Target, a helix-turn-helix motif-containing protein from Leuconostoc: MEIVNRVQHYRKQANLTQEKLAQLAHVSRKTINSLEHGHYTPSLLLALQISKILNLDINVIFSIKE

Starting antibody Fv: VH: EVQLVQSGAEVKKPGSSVKVSCKASGGSFSDSIFSWVRQAPGQGLEWMGGINLLIDKANYAQKFQGRVTITADESTSTAYMELSSLRSEDTAVYYCARQAFWYTENNEDSWGQGTLVTVSS VL: NFMLTQPHSVSESPGKTVTISCTRSSGSIGSFYVYWYQQRPGSAPTTVIYRGTNRPSGVPDRFSGSIDSSSNSASLTISGLKTEDEADYYCQSRGEAPATFVFGGGTKLTVL

Folding the sequences together gives this model.
Amino acid sequence: MEIVNRVQHYRKQANLTQEKLAQLAHVSRKTINSLEHGHYTPSLLLALQISKILNLDINVIFSIKE
Amino acid sequence: EVQLVQSGAEVKKPGSSVKVSCKASGGSFSDSIFSWVRQAPGQGLEWMGGINLLIDKANYAQKFQGRVTITADESTSTAYMELSSLRSEDTAVYYCARQAFWYTENNEDSWGQGTLVTVSS
Amino acid sequence: NFMLTQPHSVSESPGKTVTISCTRSSGSIGSFYVYWYQQRPGSAPTTVIYRGTNRPSGVPDRFSGSIDSSSNSASLTISGLKTEDEADYYCQSRGEAPATFVFGGGTKLTVL
Repeated sequence: MEIVNRVQHYRKQANLTQEKLAQLAHVSRKTINSLEHGHYTPSLLLALQISKILNLDINVIFSIKE
Repeated sequence: EVQLVQSGAEVKKPGSSVKVSCKASGGSFSDSIFSWVRQAPGQGLEWMGGINLLIDKANYAQKFQGRVTITADESTSTAYMELSSLRSEDTAVYYCARQAFWYTENNEDSWGQGTLVTVSS
Repeated sequence: NFMLTQPHSVSESPGKTVTISCTRSSGSIGSFYVYWYQQRPGSAPTTVIYRGTNRPSGVPDRFSGSIDSSSNSASLTISGLKTEDEADYYCQSRGEAPATFVFGGGTKLTVL
């Protein structure tokens, strides 16, 4: 069971760099990069922060792959 | 409750500019999207543009690109819309509207009262 | 670029239920938040549904919003209609890139 995400897709639509998204979410750019490449399962807090920053429902950005 | 109070009605000549203000009270100013929406007499609502204060980014409807500038001043909790090169078809009521990023009883969406801008020779 | 299409008018008797549709021309209706606004004659709009299905404080629970992916549409449903519900209703959603908003053309609700 793992989390699949579309953070890179929606971040690019918003014209945000990984660095800018990281700054707004209070994490490192490395964390955003790892998340976007599927190497990192975000905390609930980070997922909610990304949902707020991208102004999208969390379930549009993140889903569970069984 | 978040309240939005706009500047008063204006009468303008074609070719001039108008700047409308929208002062917010209550809620979180910088965790908001402020939109400017106009309504010509007898017509529907038309989105002109908005500023996302969380990410500090403005976006504009293609129709108004190049004529509209939307800004905000956090120190006064005020959003602004400036429309240049006015034409008679720009005669409308101009609304500001606020969308929240986090919803609580004291932090919800709201609309200003509207500002009539009349463009006549 | 996309459009949101609403019926021009709907009418129904007090106490009955009306549904106002909002169909998105391109892109998925479910990918971006839908808002519904009420505008009574001579007044500024007010928000009656935010983010697809949520009601602001003070909006009666007889107002509900829904999303139907199969028809690529959102709906505003008003049950127990009252004469005070007579107004224009607008849906709104955003585009994918750039993040611009679009209003539907509006629906005039008459309560007979």

The site centers on target K52, I53 and L54 at the end of a helix and N55, L56 and D57 in the following loop, with further contacts at target H9, Q13, L24 and L48. Numbering runs sequentially along each chain. All structures and binding effects here are computed, and none has been tested experimentally. Each mutant is built on and compared with the reference, meaning the best design so far, initially the starting Fv.

The first mutant combines heavy-chain W102L with light-chain E96N and P98I. In the reference, W102 rests against target L48 and K52, E96 hydrogen-bonds to target H9 and Q13, and P98 has no lasting contact. Predicted binding drops sharply. The mutant cannot be placed reliably on the target, but the shorter side chains at 102 and 96 may fall short of their partners.

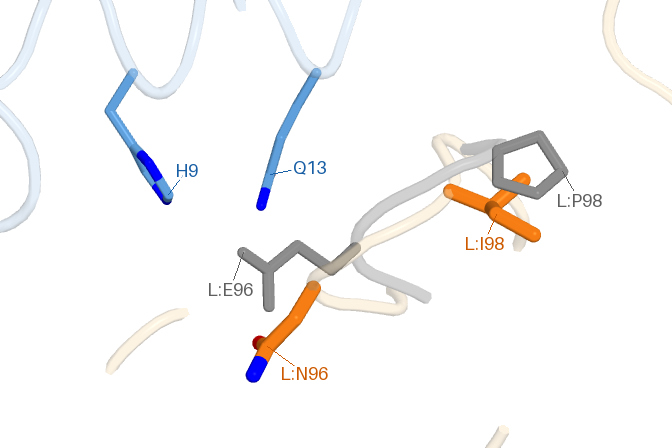
Light-chain E96N and P98I near target H9 and Q13, with old side chains gray, new ones orange and target residues blue. Here and below, any dashes link polar atoms that lie close in one sampled model; a bond that most other predictions lack is treated as absent in the text.

Next come light-chain G30A, R51S and E96Q. G30 grazes target V60, R51 hydrogen-bonds to target N55, and E96 to target H9 and Q13. The modeled interface is much less stable. No dependable binding geometry emerges; serine lacks arginine's reach and glutamine lacks glutamate's charge, and either could matter.

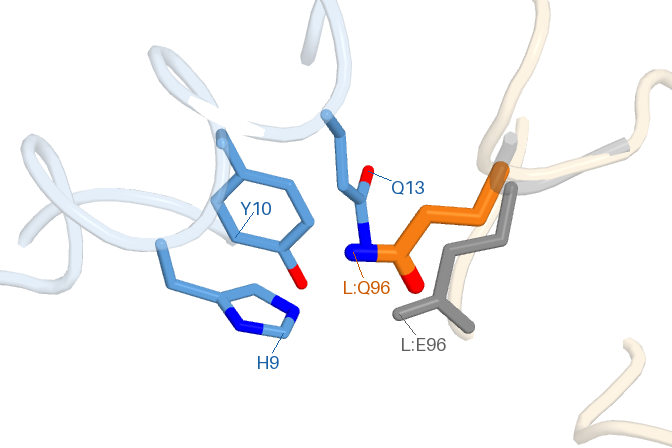
Light-chain E96Q, overlaid on the reference pose, with target H9, Y10 and Q13.

Heavy-chain I55M and W102Y with light-chain E96V alter the residues touching target L24, L48/K52 and H9/Q13, respectively. With these replacements, predicted affinity falls steeply. The new contacts are uncertain, though valine's inability to make side-chain hydrogen bonds may contribute.

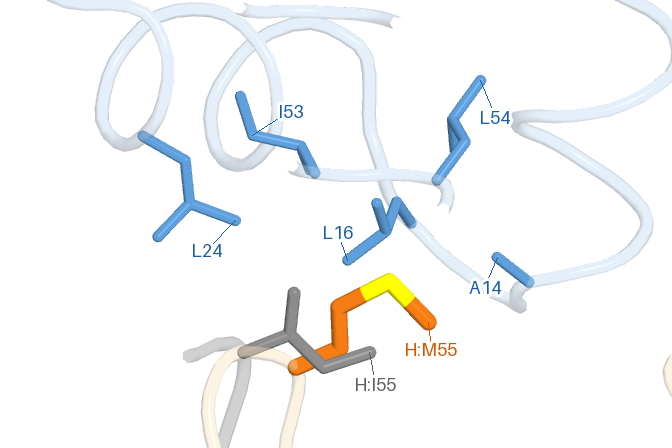
Heavy-chain I55M among target L16, L24 and I53.

Another mutant carries heavy-chain I55R and F101P plus light-chain F32R. I55 lies against target L24, F101 against target K52 and N55, and F32 against target L56. In the model, this renders the binder far less sticky. Its placement is unresolved, but putting charges at two hydrophobic contacts is plausibly costly.

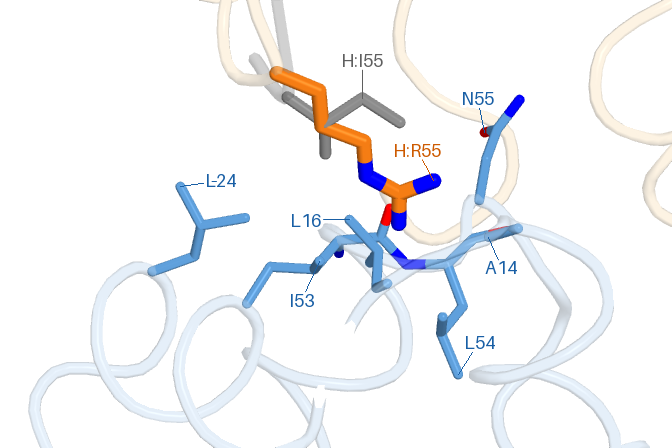
Heavy-chain I55R, overlaid on the reference pose, near target L16, L24 and I53.

Now take heavy-chain D31P with light-chain S31Y and Y33L. D31 forms a salt bridge with target K52, S31 brushes target L56 and V60, and Y33 covers target N55 through D57, hydrogen-bonding to the D57 backbone. Predicted binding stays about level, and the reference is kept. The binder shifts, losing the salt bridge and some packing, while L33 retains target L56. Y31 now meets target R6 and H9 and makes a backbone hydrogen bond with Y10, and heavy-chain A100 and W102 gain hydrogen bonds to target N55 and S51. Gains and losses seem to cancel.

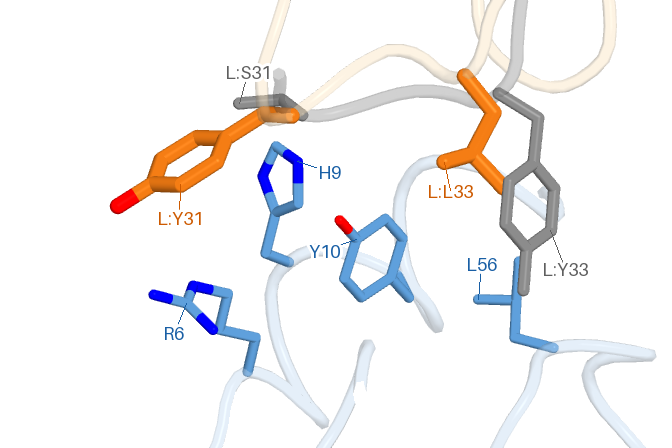
Light-chain Y33L and S31Y, with the old binder overlaid on the new pose, near target R6, H9, Y10 and L56.

Heavy-chain D31T with light-chain S31R and E96I changes the salt bridge partner of target K52, the faint contact with target L56 and V60, and the partner of target H9 and Q13. The interface is predicted to be much less stable. There is no trustworthy pose, but removing both carboxylates may cost polar anchors on separate parts of the site.

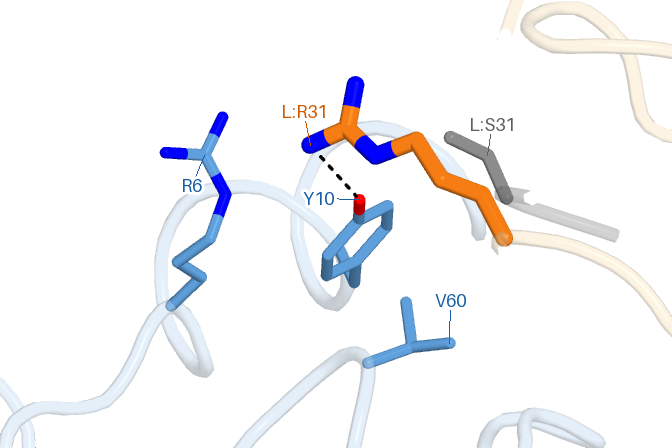
Light-chain S31R near target R6, Y10 and V60.

Light-chain E96Y and A97H replace neighbors in CDR-L3, where E96 bonds to target H9 and Q13 and A97 just reaches Q13. Computed affinity falls a long way. The geometry is unclear; two bulky rings may fit poorly against this target helix.

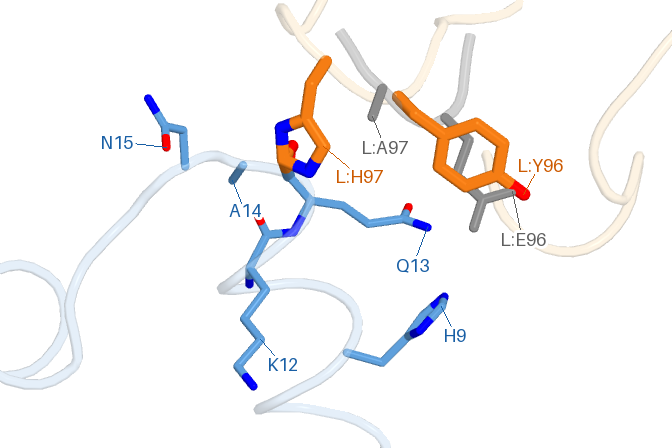
Light-chain E96Y and A97H beside target H9, Q13 and A14.

Consider heavy-chain I55F with light-chain Y33F and R94L. I55 contacts target L24, Y33 lies along the target loop and bonds to the D57 backbone, and R94 skims target Q13, L54 and N55. The combination is expected to leave the binder far less sticky. Without a reliable complex, crowding at 55 and the missing tyrosine hydroxyl are only candidate explanations.

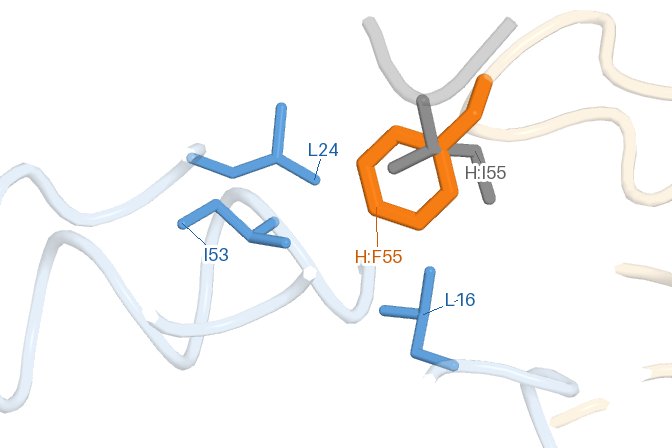
Heavy-chain I55F with target L16, L24 and I53.

Heavy-chain F101P with light-chain F32L and E96N replaces the residues meeting target K52/N55, L56 and H9/Q13, respectively. Modeled binding drops heavily. No new contacts can be assigned, although proline could distort CDR-H3 while the other replacements shorten contacting side chains.

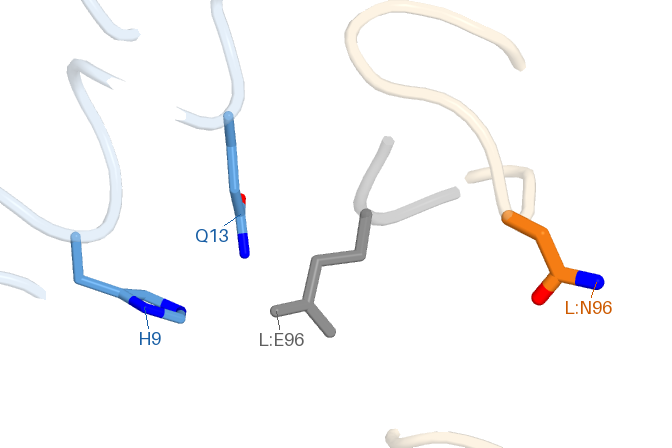
Light-chain E96N, overlaid on the reference pose, with target H9 and Q13.

Heavy-chain W102L and light-chain F32H exchange two aromatics, the first lying on target L48 and K52, the second on target L56. The predicted interface is less stable. The pose is uncertain, but a smaller side chain and a more polar ring probably cover the target leucines less well.

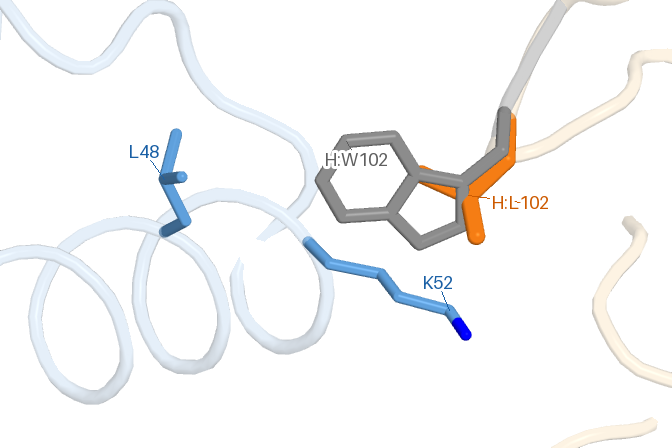
Heavy-chain W102L, overlaid on the reference pose, with target L48 and K52.

Heavy-chain N52Q and F101L come with light-chain Y33P. N52 has no consistent partner, F101 leans on target K52 and N55, and Y33 spans target N55 through D57. Predicted affinity rises greatly, and this mutant becomes the reference. Q52 hydrogen-bonds to the backbone of target I53, L101 keeps the N55 contact, and P33 only grazes the loop. Heavy-chain K57 gains packing and a hydrogen bond to the backbone of target N15, and heavy-chain D31 adds packing on target K52, while light-chain E96 loses its bond to target Q13. Glutamine's extra methylene may bring its amide within reach of the helix end, though no single replacement can be credited.

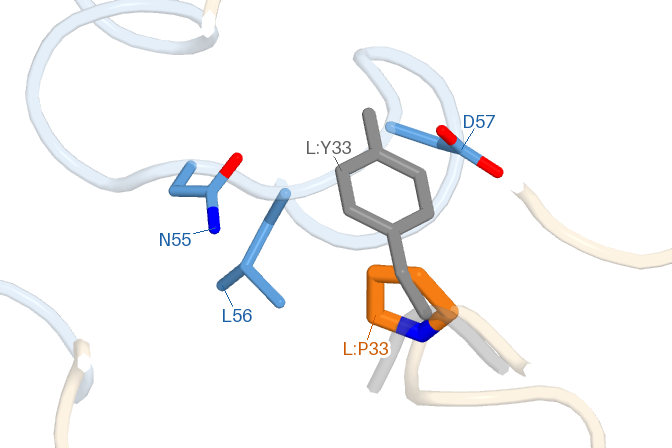
Light-chain Y33P beside target N55, L56 and D57.

On this background come heavy-chain K57I and W102L plus light-chain A97P. K57 bonds to the target N15 backbone, W102 now only brushes target L48 and K52, and A97 skims target Q13. These replacements make the modeled binder far less sticky. Its position is unsettled; isoleucine cannot reproduce lysine's hydrogen bond, but the smaller residue at 102 or a stiffened CDR-L3 could equally be responsible.

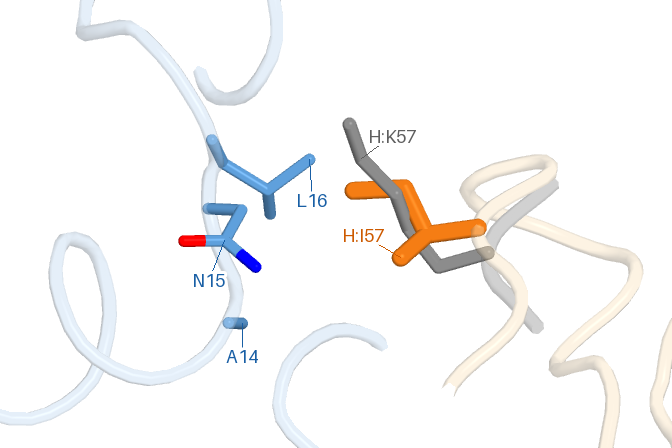
Heavy-chain K57I near target A14, N15 and L16.

Heavy-chain Q52W and I55F are paired with light-chain S31Y. Q52 holds the target I53 backbone, I55 now sits against target L16, and S31 lightly touches target L56 and V60. Predicted binding drops sharply. No clear pose results, but two large aromatics in CDR-H2 may crowd the surface and sacrifice the glutamine's bond.

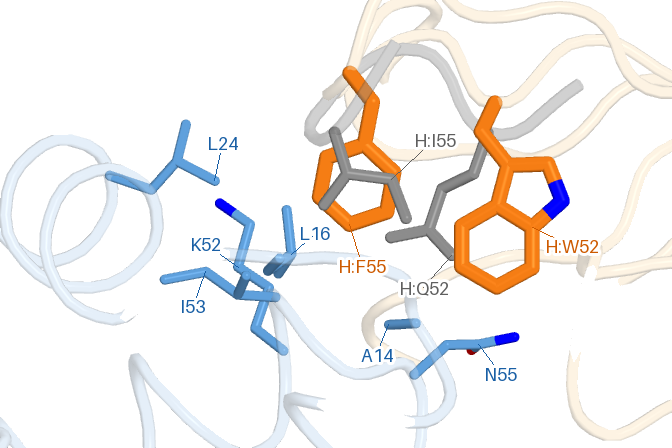
Heavy-chain I55F and Q52W among target L16, L24, K52 and I53.

Light-chain F32W and P98W enlarge residues resting on target L56 and A14, respectively. The computed interface is much less stable. The new contacts are unknown, and there may be too little room for tryptophan at one or both positions.

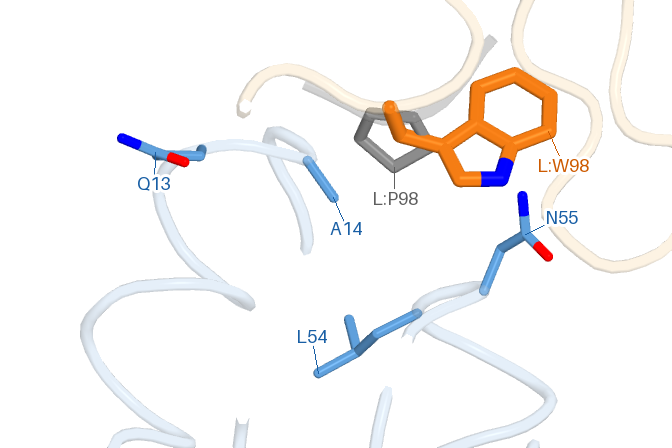
Light-chain P98W near target Q13, A14, L54 and N55.

Next are heavy-chain L54Y and I55F with light-chain R94I. The binder's L54 touches target K52 and I53, and I55 touches target L16. R94 now bonds to the backbone of target L54 and N55 and lies against L56. Expected affinity falls steeply. The model settles on no arrangement, but isoleucine cannot donate arginine's hydrogen bonds, and the rings may overfill space suited to aliphatic side chains.

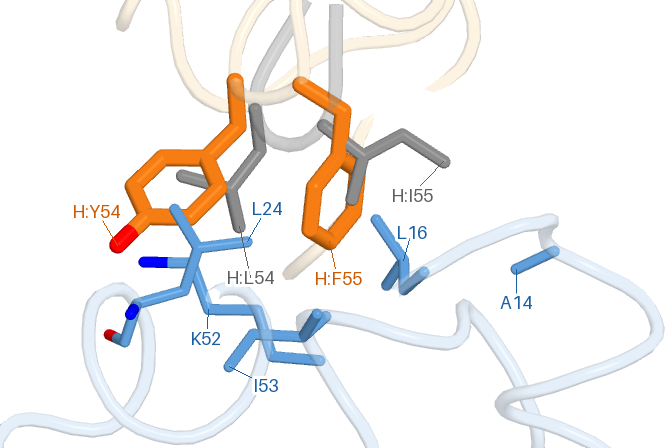
Heavy-chain I55F and L54Y, overlaid on the reference pose, near target L16, K52 and I53.

Heavy-chain W102N joins light-chain G30M and E96I. W102 brushes target L48 and K52, G30 grazes target V60, and E96 bonds to target H9 while touching Q13. The binder is predicted to become far less sticky. N102 makes no sustained contact, M30 still only grazes V60, and I96 touches Q13 without bonding to H9. Heavy-chain I55 gains packing on target I53, apparently too little to offset the lost ring and carboxylate.

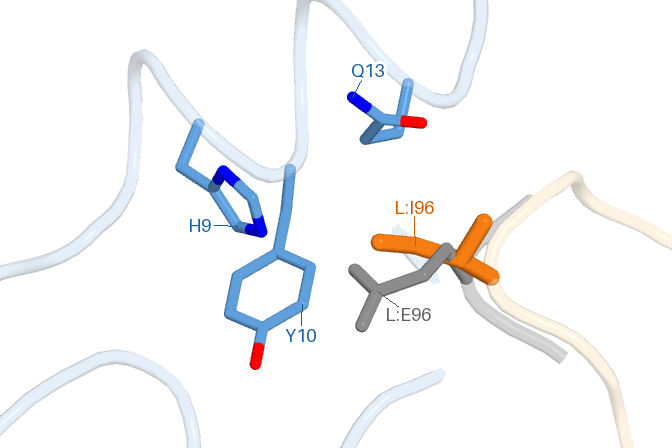
Light-chain E96I with target H9, Y10 and Q13.

Heavy-chain K57T comes with light-chain P33Y, a return to the starting residue. K57 contacts target N15 and bonds to its backbone, while P33 scarcely reaches target N55 and L56. Predicted binding rises, and this mutant becomes the reference. Y33 covers target N55 through D57 and hydrogen-bonds to the backbone of L56 and D57. T57 has no steady partner, light-chain R51 loses a salt bridge to target D57, and light-chain E96 loses its bond to target H9. The tyrosine plausibly outweighs these losses, though its effect is not isolated.

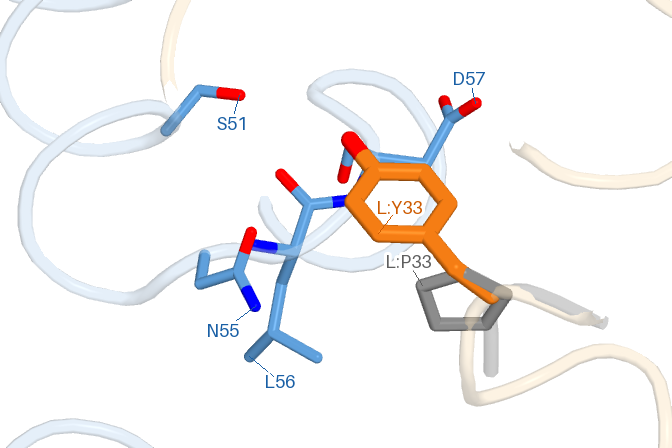
Light-chain P33Y beside target S51, N55, L56 and D57.

That mutant is the best overall, with a confidently modeled interface and far better predicted binding than the start. Its net replacements are heavy-chain N52Q, K57T and F101L: VH: EVQLVQSGAEVKKPGSSVKVSCKASGGSFSDSIFSWVRQAPGQGLEWMGGIQLLIDTANYAQKFQGRVTITADESTSTAYMELSSLRSEDTAVYYCARQALWYTENNEDSWGQGTLVTVSS VL: NFMLTQPHSVSESPGKTVTISCTRSSGSIGSFYVYWYQQRPGSAPTTVIYRGTNRPSGVPDRFSGSIDSSSNSASLTISGLKTEDEADYYCQSRGEAPATFVFGGGTKLTVL

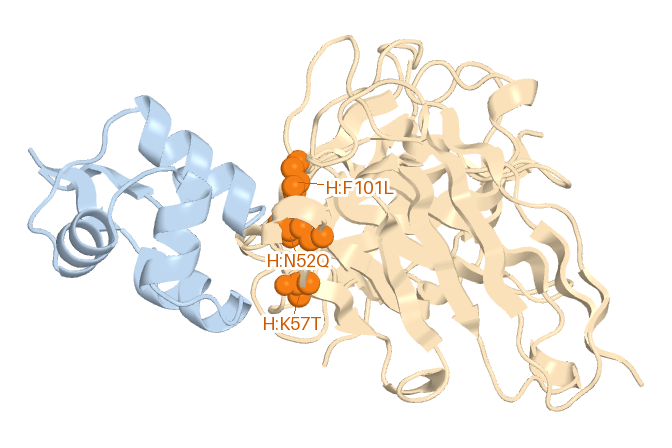
The final complex, with the target pale blue, the binder pale orange and side chains differing from the start as orange spheres.

For this target, the predictions favor hydrogen bonds to the backbone from I53 through D57, supplied by glutamine at heavy-chain 52, arginine at light-chain 94 and tyrosine at light-chain 33. Around these they favor hydrophobic packing: aliphatic heavy-chain L54, I55 and L101 against target K52/I53, L16 and N55, and aromatic heavy-chain W102 and light-chain F32 against target L48 and L56. Charged side chains complete the interface, with heavy-chain D31 meeting target K52, and light-chain R51 and E96 meeting target N55 and Q13.

Light-chain 33 and heavy-chain 57 can vary in some combinations. By contrast, every mutant replacing light-chain E96 or F32, or heavy-chain W102 or I55, has weaker predicted binding, although each carries other changes too. The predictions therefore favor keeping those residues, and avoiding extra aromatic bulk in CDR-H2 or CDR-L3, proline at heavy-chain 101, and hydrophobic substitutes for light-chain R94.